How do you hold on to a greasy patch that has charges around its edges? That is the problem posed by this site on an Hpt domain-containing protein from Hymenobacter sp. Several leucines and a phenylalanine form a mostly helical surface, bordered by acidic side chains and a loop carrying an arginine. A binder has to cover the nonpolar part while leaving nearby polar groups with either water or a partner.

The target sequence is: MQQPSGFLSKLGVEVGRELSAPQLRQLGGAEFAADLYTEFTEETTGLLQQANAAWQARDVPALHPLLHQLKGTAGTLGITALAEQALTLEQAIKHNKNHDLGAGLAELNRRFEYFMDQSATLLTPAM

The starting design, a 66-residue minibinder, is: MSPPARELQAILQRYLAEGATPETVAEFRRRVEAVEPDVRDPEAYAILDLLHYVIGMDERKLARAA

All structures and binding effects described here are predicted by computation, not measured in a lab.

At the start, the binder's first helix lays Gln9, Leu12 and Leu16 across target Leu27 and Phe32. Its third helix supplies the rest, from Pro42 and Ala46 by the target's loop, through Leu50, Tyr53, Val54 and Met57, to Arg60. Each candidate is made from the incumbent, the best design so far, and its edits are kept only if it takes that place.

With E43T+D49S, predicted affinity stays about level. Binder Glu43 has no steady partner, whereas Thr43 hydrogen-bonds to target Arg17. Binder Ser49 settles against target Thr76, which Asp49 only grazes. These small additions bring no net benefit, and the starting design remains the incumbent.

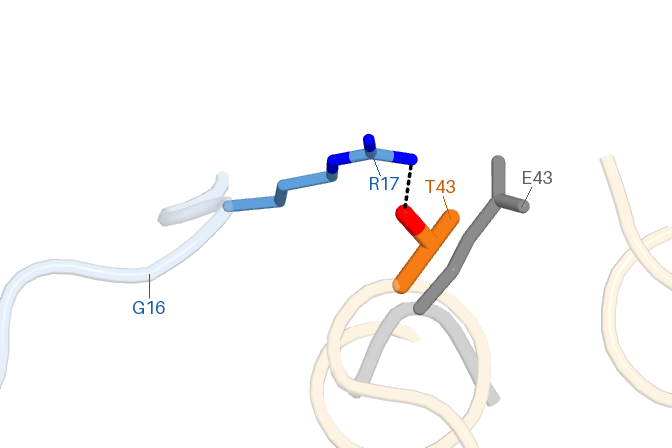
E43T beside target Gly16 and Arg17, with the old side chain in gray, the new one in orange and target residues in blue. Each close-up shows one of several predicted models, with close polar atoms joined by dashes; the discussion ignores those that don't recur across predictions.

E43D+Y53W is predicted to diminish binding. Binder Tyr53 sits against target Leu36, Thr73 and Leu77 and hydrogen-bonds to the target's own Glu43. Tryptophan keeps the packing and reaches target Phe40, but loses that bond. Meanwhile, target Arg17 gains a salt bridge to binder Asp43 and a backbone hydrogen bond to binder Pro42. The lost tyrosine bond may outweigh these gains, though the paired edits leave that open.

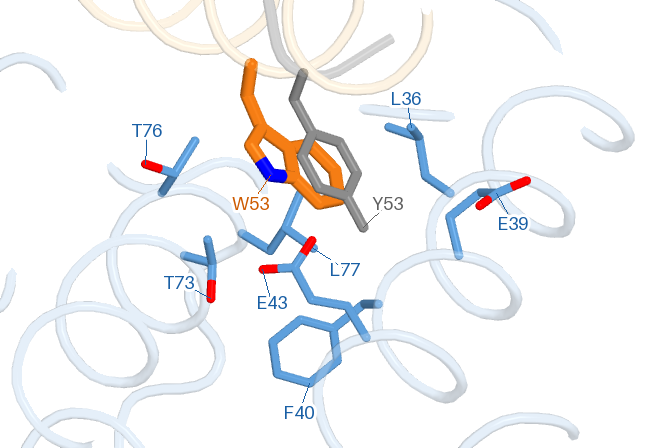
Y53W among target Leu36, Phe40, Glu43, Thr73 and Leu77.

Q13N leaves computed binding essentially unchanged. Either amide on the binder's first helix merely brushes target Leu27. Nearby binder Gln9 stops resting on that leucine, apparently at little cost.

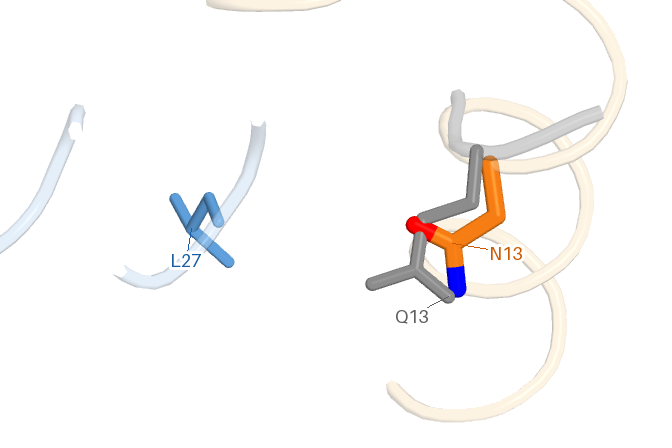
Q13N next to target Leu27.

For A20S+Y45R, predicted affinity holds steady. Binder position 20 lies in a loop and position 45 on the third helix. Neither makes a lasting target contact before or after, which probably explains why even a new positive charge goes unnoticed.

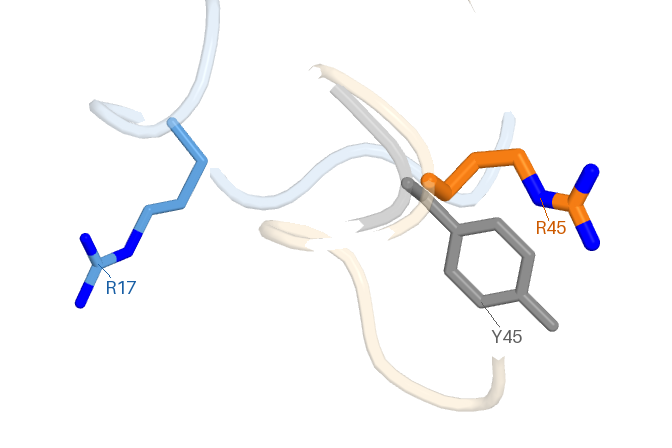
Y45R shown with target Arg17.

Computed binding goes down with M57Y. Binder Met57 lies across target Leu36 and Glu39. Tyrosine keeps Glu39, reaches target Glu43 and hydrogen-bonds to target Glu42, but leaves Leu36. A flexible, nonpolar methionine seems better suited to this boundary between greasy and acidic surfaces than a rigid ring, even one with a hydrogen bond to offer.

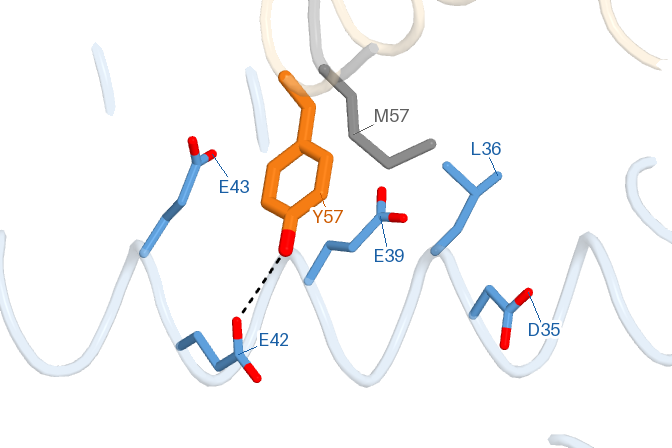
M57Y with target Leu36, Glu39, Glu42 and Glu43.

Under L12R+Y53H, predicted affinity decreases sharply. The binder can no longer be placed reliably, so only the old contacts offer clues. Binder Leu12 covers target Leu27 and Phe32, where arginine would bring a charge into nonpolar surroundings. Histidine is smaller and more polar than binder Tyr53 and may reproduce neither its packing nor its reach. Either edit, or both, could be responsible.

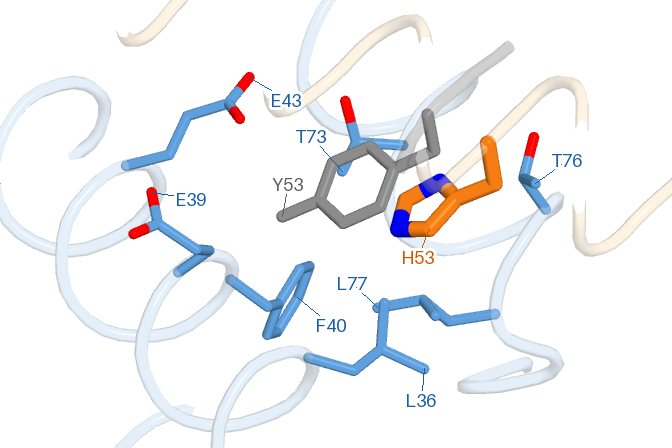
Y53H with target Leu36, Glu43, Thr73 and Leu77.

The candidate A46I+L50M is predicted to diminish binding. Binder Ala46 fits against target Arg17 and Leu19, while the bulkier isoleucine only skims Leu19, Gln23 and Leu27. Binder Met50 keeps the leucine's contacts with target Leu19, Leu24 and Phe32 and adds Leu27. Farther off, binder Val54 gains target Leu36, but binder Gln9 and Leu12 lose packing and Tyr53 loses its hydrogen bond. Such scattered losses suggest that the new shapes disturb how both helices sit.

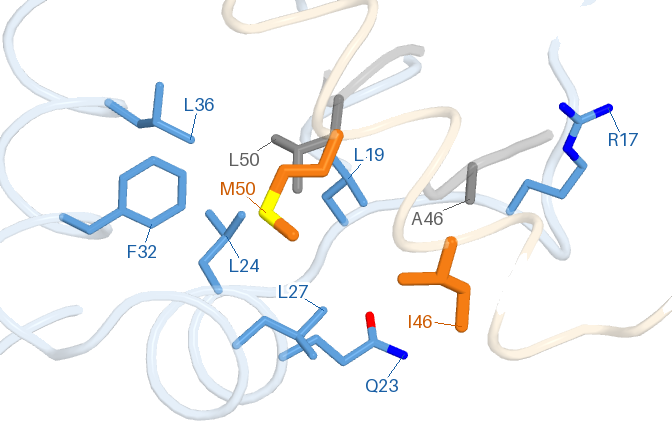
A46I+L50M facing target Arg17, Leu19, Leu24, Leu27 and Phe32.

E43Q+D49E makes no appreciable difference to predicted affinity. Binder position 43 still lacks a steady partner once its charge is removed, and the longer acid at 49 still only grazes target Thr76. Both appear tolerant of modest polar swaps in this pose.

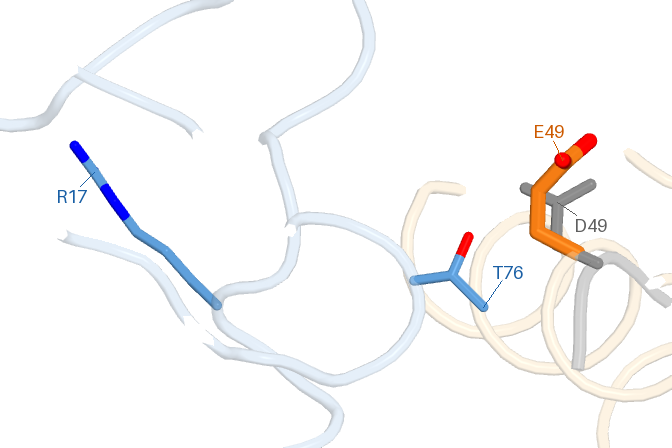
D49E near target Arg17 and Thr76.

Predicted affinity decreases with Y45F+V54I. Binder Phe45 picks up a contact with target Arg17 that tyrosine lacks, and Ile54 rests on target Phe32 just as valine does. The contacts do not explain the decline.

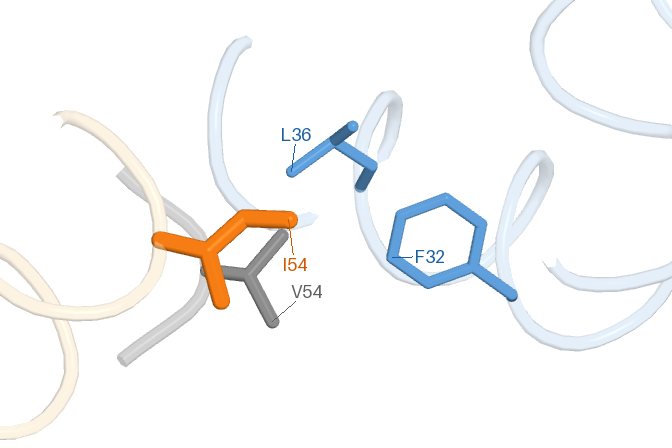
V54I beside target Phe32 and Leu36.

With L12R+L50Q, computed binding goes down steeply, and no trustworthy pose emerges. In the incumbent, both binder leucines touch target Phe32, and together they also cover target Leu19, Leu24 and Leu27. Burying arginine and glutamine there would probably strip them of water with little in return. L12R is common to both candidates that lose their pose, which makes it a suspect, but it is not tested alone.

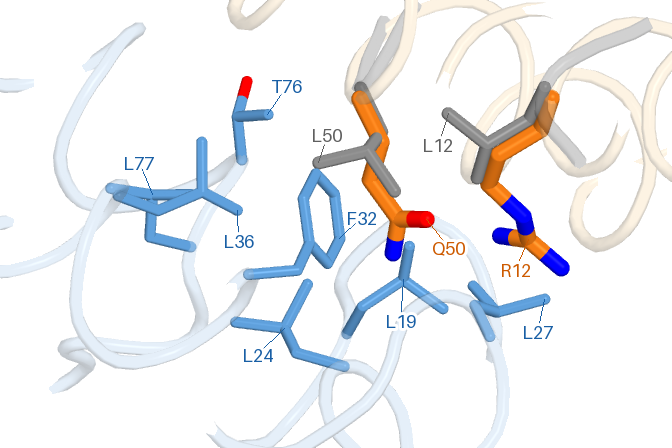
L12R+L50Q laid onto the incumbent's pose, with target Leu19, Leu24, Leu27 and Phe32.

Y53F on its own is predicted to diminish binding. The binder's ring still meets target Leu36, Thr73 and Leu77, and even adds Thr76, but without a hydroxyl it cannot bond to target Glu43. Since nothing else is edited, this is good evidence that the hydroxyl matters. It also fits the tryptophan result, where extra packing accompanies the loss of the same bond.

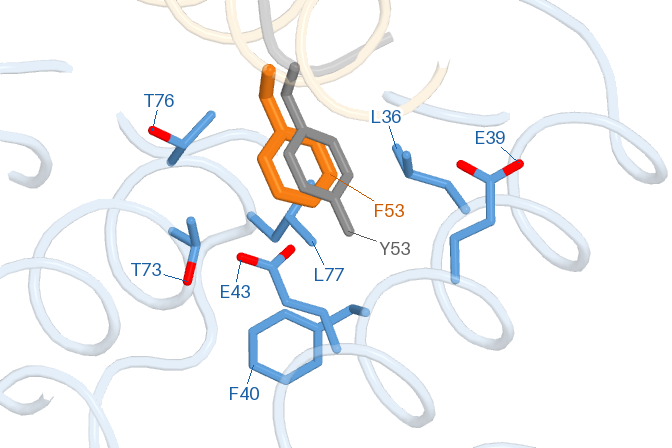
Y53F surrounded by target Leu36, Glu43, Thr73, Thr76 and Leu77.

Computed binding goes up with R6E+K61R. Binder Lys61 hardly reaches target Glu39, whereas Arg61 forms salt bridges with both Asp35 and Glu39. Arginine's broad, flat guanidinium group is well suited to spanning neighboring acids. Binder Val54 also gains target Leu36. Position 6 makes no steady contact in either form, so K61R is the likelier cause, though it is not isolated. Both edits pass into the new incumbent.

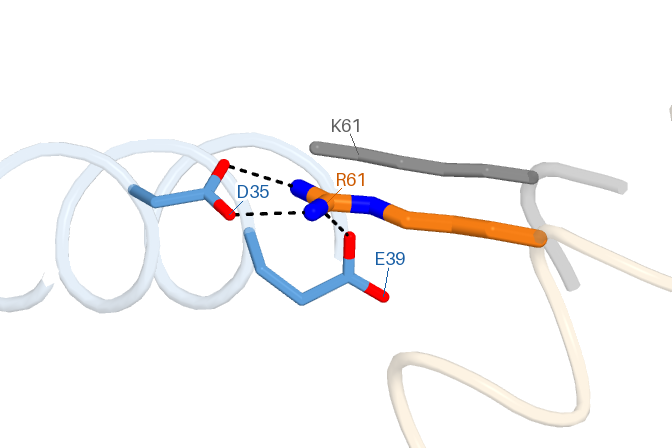
K61R opposite target Asp35 and Glu39.

P37G+Y45L is predicted to boost binding. Binder Leu45 touches target Ser5, where tyrosine has no steady partner, while position 37 on the second helix stays out of contact. The pose shifts: binder Ile47 meets target Leu27, and Val54 gives up target Leu36. Trading rigid proline for flexible glycine may let the helices resettle, or the leucine may drive the move. This candidate becomes the incumbent, carrying both edits.

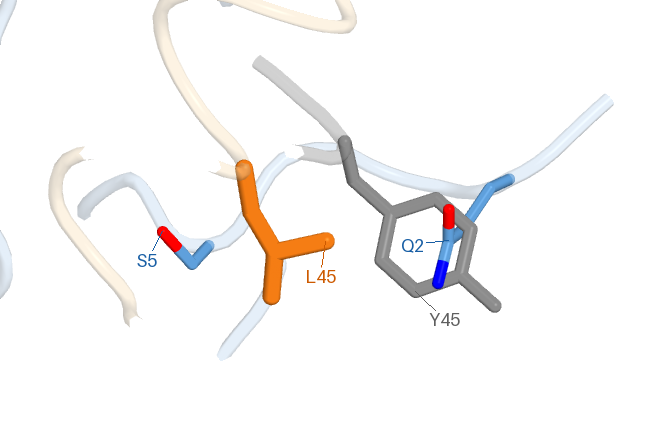
Y45L with target Gln2 and Ser5.

For D49N+R60Y, predicted affinity decreases by a wide margin. Binder Arg60 forms a salt bridge with target Glu43, while Tyr60 finds no lasting contact. Its binder neighbors suffer too: Met57 leaves target Leu36, and Arg61 loses its bridge to target Asp35. Binder Asn49 only brushes target Thr76, as the aspartate does, and Leu50 gains contact with that threonine. Given the earlier tolerance at 49, removing the arginine is the more plausible cause.

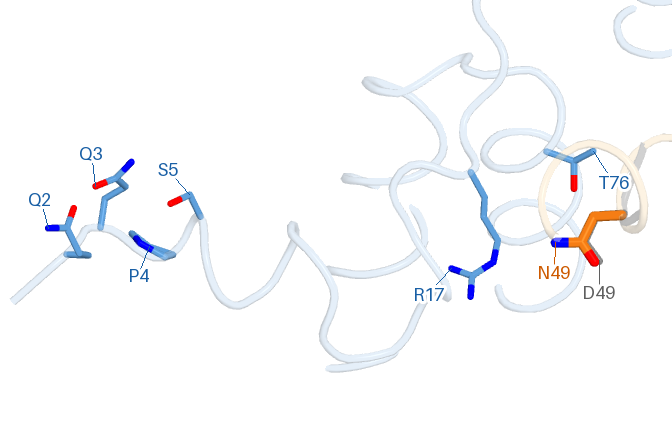
D49N with target Ser5, Arg17 and Thr76.

Computed binding barely moves with Q9E+P42I. Binder Glu9 lies on target Leu27 as glutamine does. Binder Ile42 reaches target Gly16 and Arg17, where Pro42 has no steady contact in this incumbent, and Asp49 gains target Thr76. Against that, binder Leu12 loses target Phe32 and Ile47 loses target Leu27. The changes may simply cancel, and the incumbent stays.

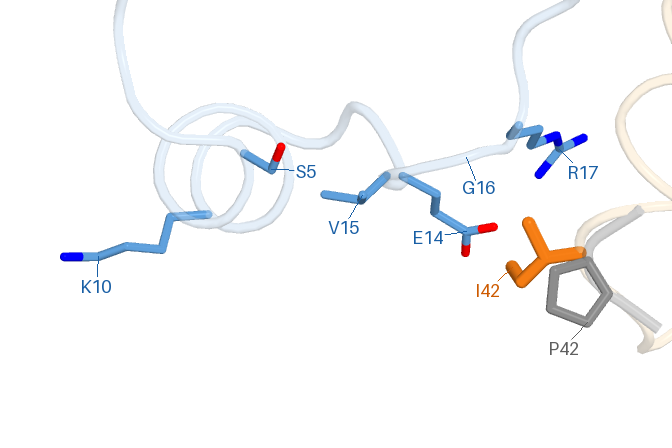
P42I alongside target Val15, Gly16 and Arg17.

E43Y+A46T is predicted to diminish binding. In the current incumbent, binder Glu43 lies against target Arg17 and forms a salt bridge with it. Tyrosine trades that for contact with target Leu19. Binder Thr46 touches Leu19 as alanine does, but Ile47 loses target Leu27. The missing charge pair or the added bulk at 46 could be to blame. Notice that position 43, idle at the start, now has a partner, so its earlier tolerance need not carry over.

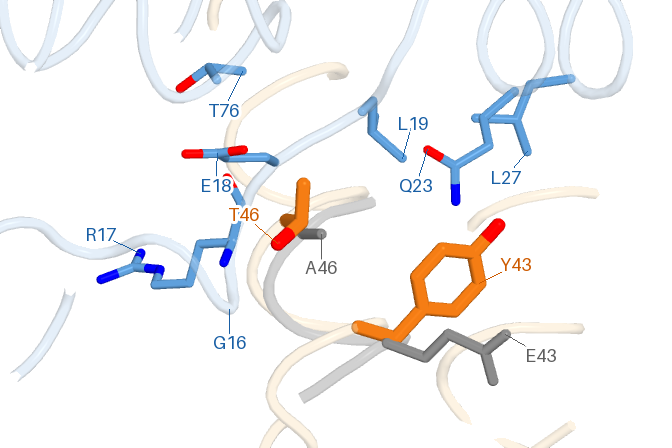
E43Y+A46T near target Arg17, Leu19 and Leu27.

With R61Y+R64N, computed binding goes down. Binder Arg61 bridges target Asp35 and Glu39, and binder Arg64 also pairs with Glu39. Neither neutral replacement holds a steady contact. Binder Asp49 gains packing against target Thr76, but that seems a poor exchange for positive charge facing the acidic edge.

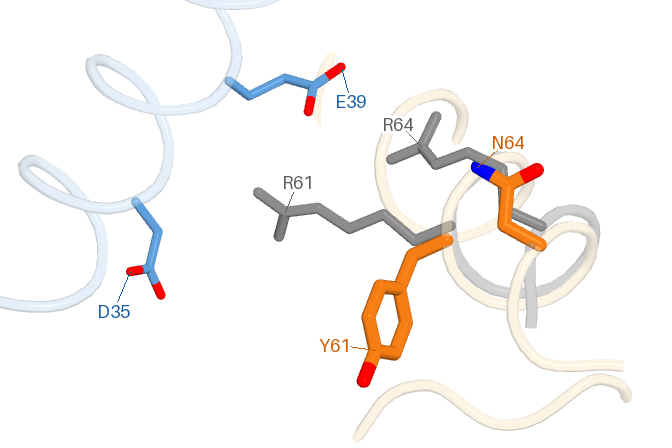
R61Y+R64N across from target Asp35 and Glu39.

Predicted affinity increases with D58E. Binder Asp58 has no steady contact, and the longer glutamate brings its negative charge close to target Asp35, which would ordinarily be unfavorable. The gains appear on the binder's first helix, where Gln9 hydrogen-bonds to the backbone of target Gln26 and Leu16 meets target Gly28. A subtle reseating may be responsible, since the local contact does not explain the result. The edit is kept.

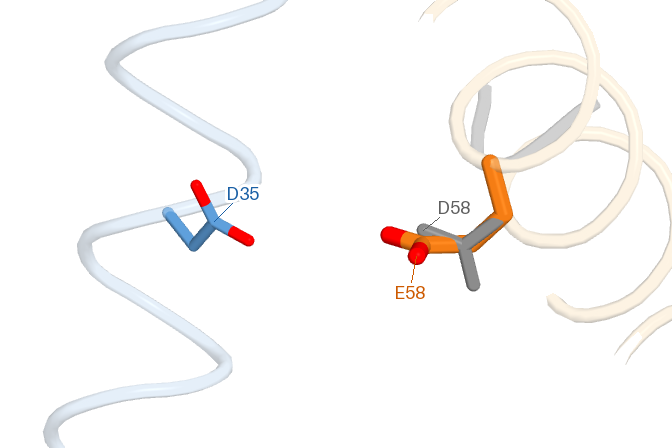
D58E beside target Asp35.

The best design overall carries R6E+P37G+Y45L+D58E+K61R, and its predicted affinity is far above that of the start. Its sequence is: MSPPAEELQAILQRYLAEGATPETVAEFRRRVEAVEGDVRDPEALAILDLLHYVIGMEERRLARAA

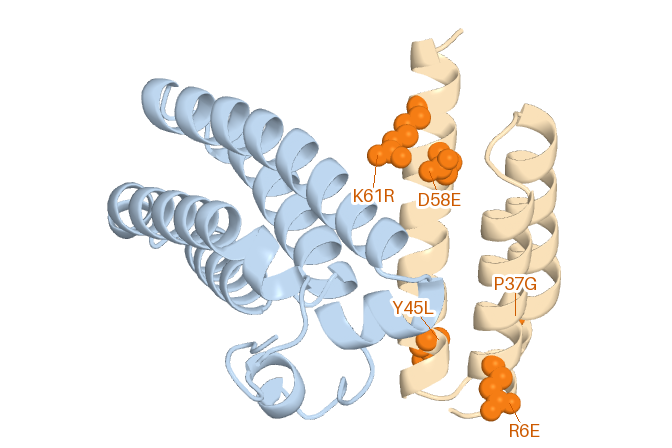
The whole final complex, with the target in pale blue, the binder in pale orange and side chains that differ from the start as orange spheres.

What the predictions favor against this target begins with a closely fitted nonpolar center. In the confidently modelled final interface, binder Leu12, Leu16, Leu50 and Val54 surround target Phe32, binder Ile47 covers target Leu27, and binder Ala46 tucks against the loop. Binder Gln9 and Gln13 add hydrogen bonds to the target's backbone. Position 53 favors tyrosine, whose ring packs while its hydroxyl reaches target Glu43, and position 57 favors methionine over tyrosine.

At the acidic edge, the predictions favor arginines at binder positions 60 and 61. Both end up paired with target Glu39, and Arg61 also reaches target Asp35. Binder Glu58 and the combination of Gly37 and Leu45 are favored too, for less obvious reasons that may depend on the pose.

The predictions argue against losing the hydroxyl at binder position 53. With less certainty, because the edits come in pairs, they also argue against charged or polar side chains at 12 and 50, extra bulk at 46, and neutral replacements for the arginines facing the target's acids.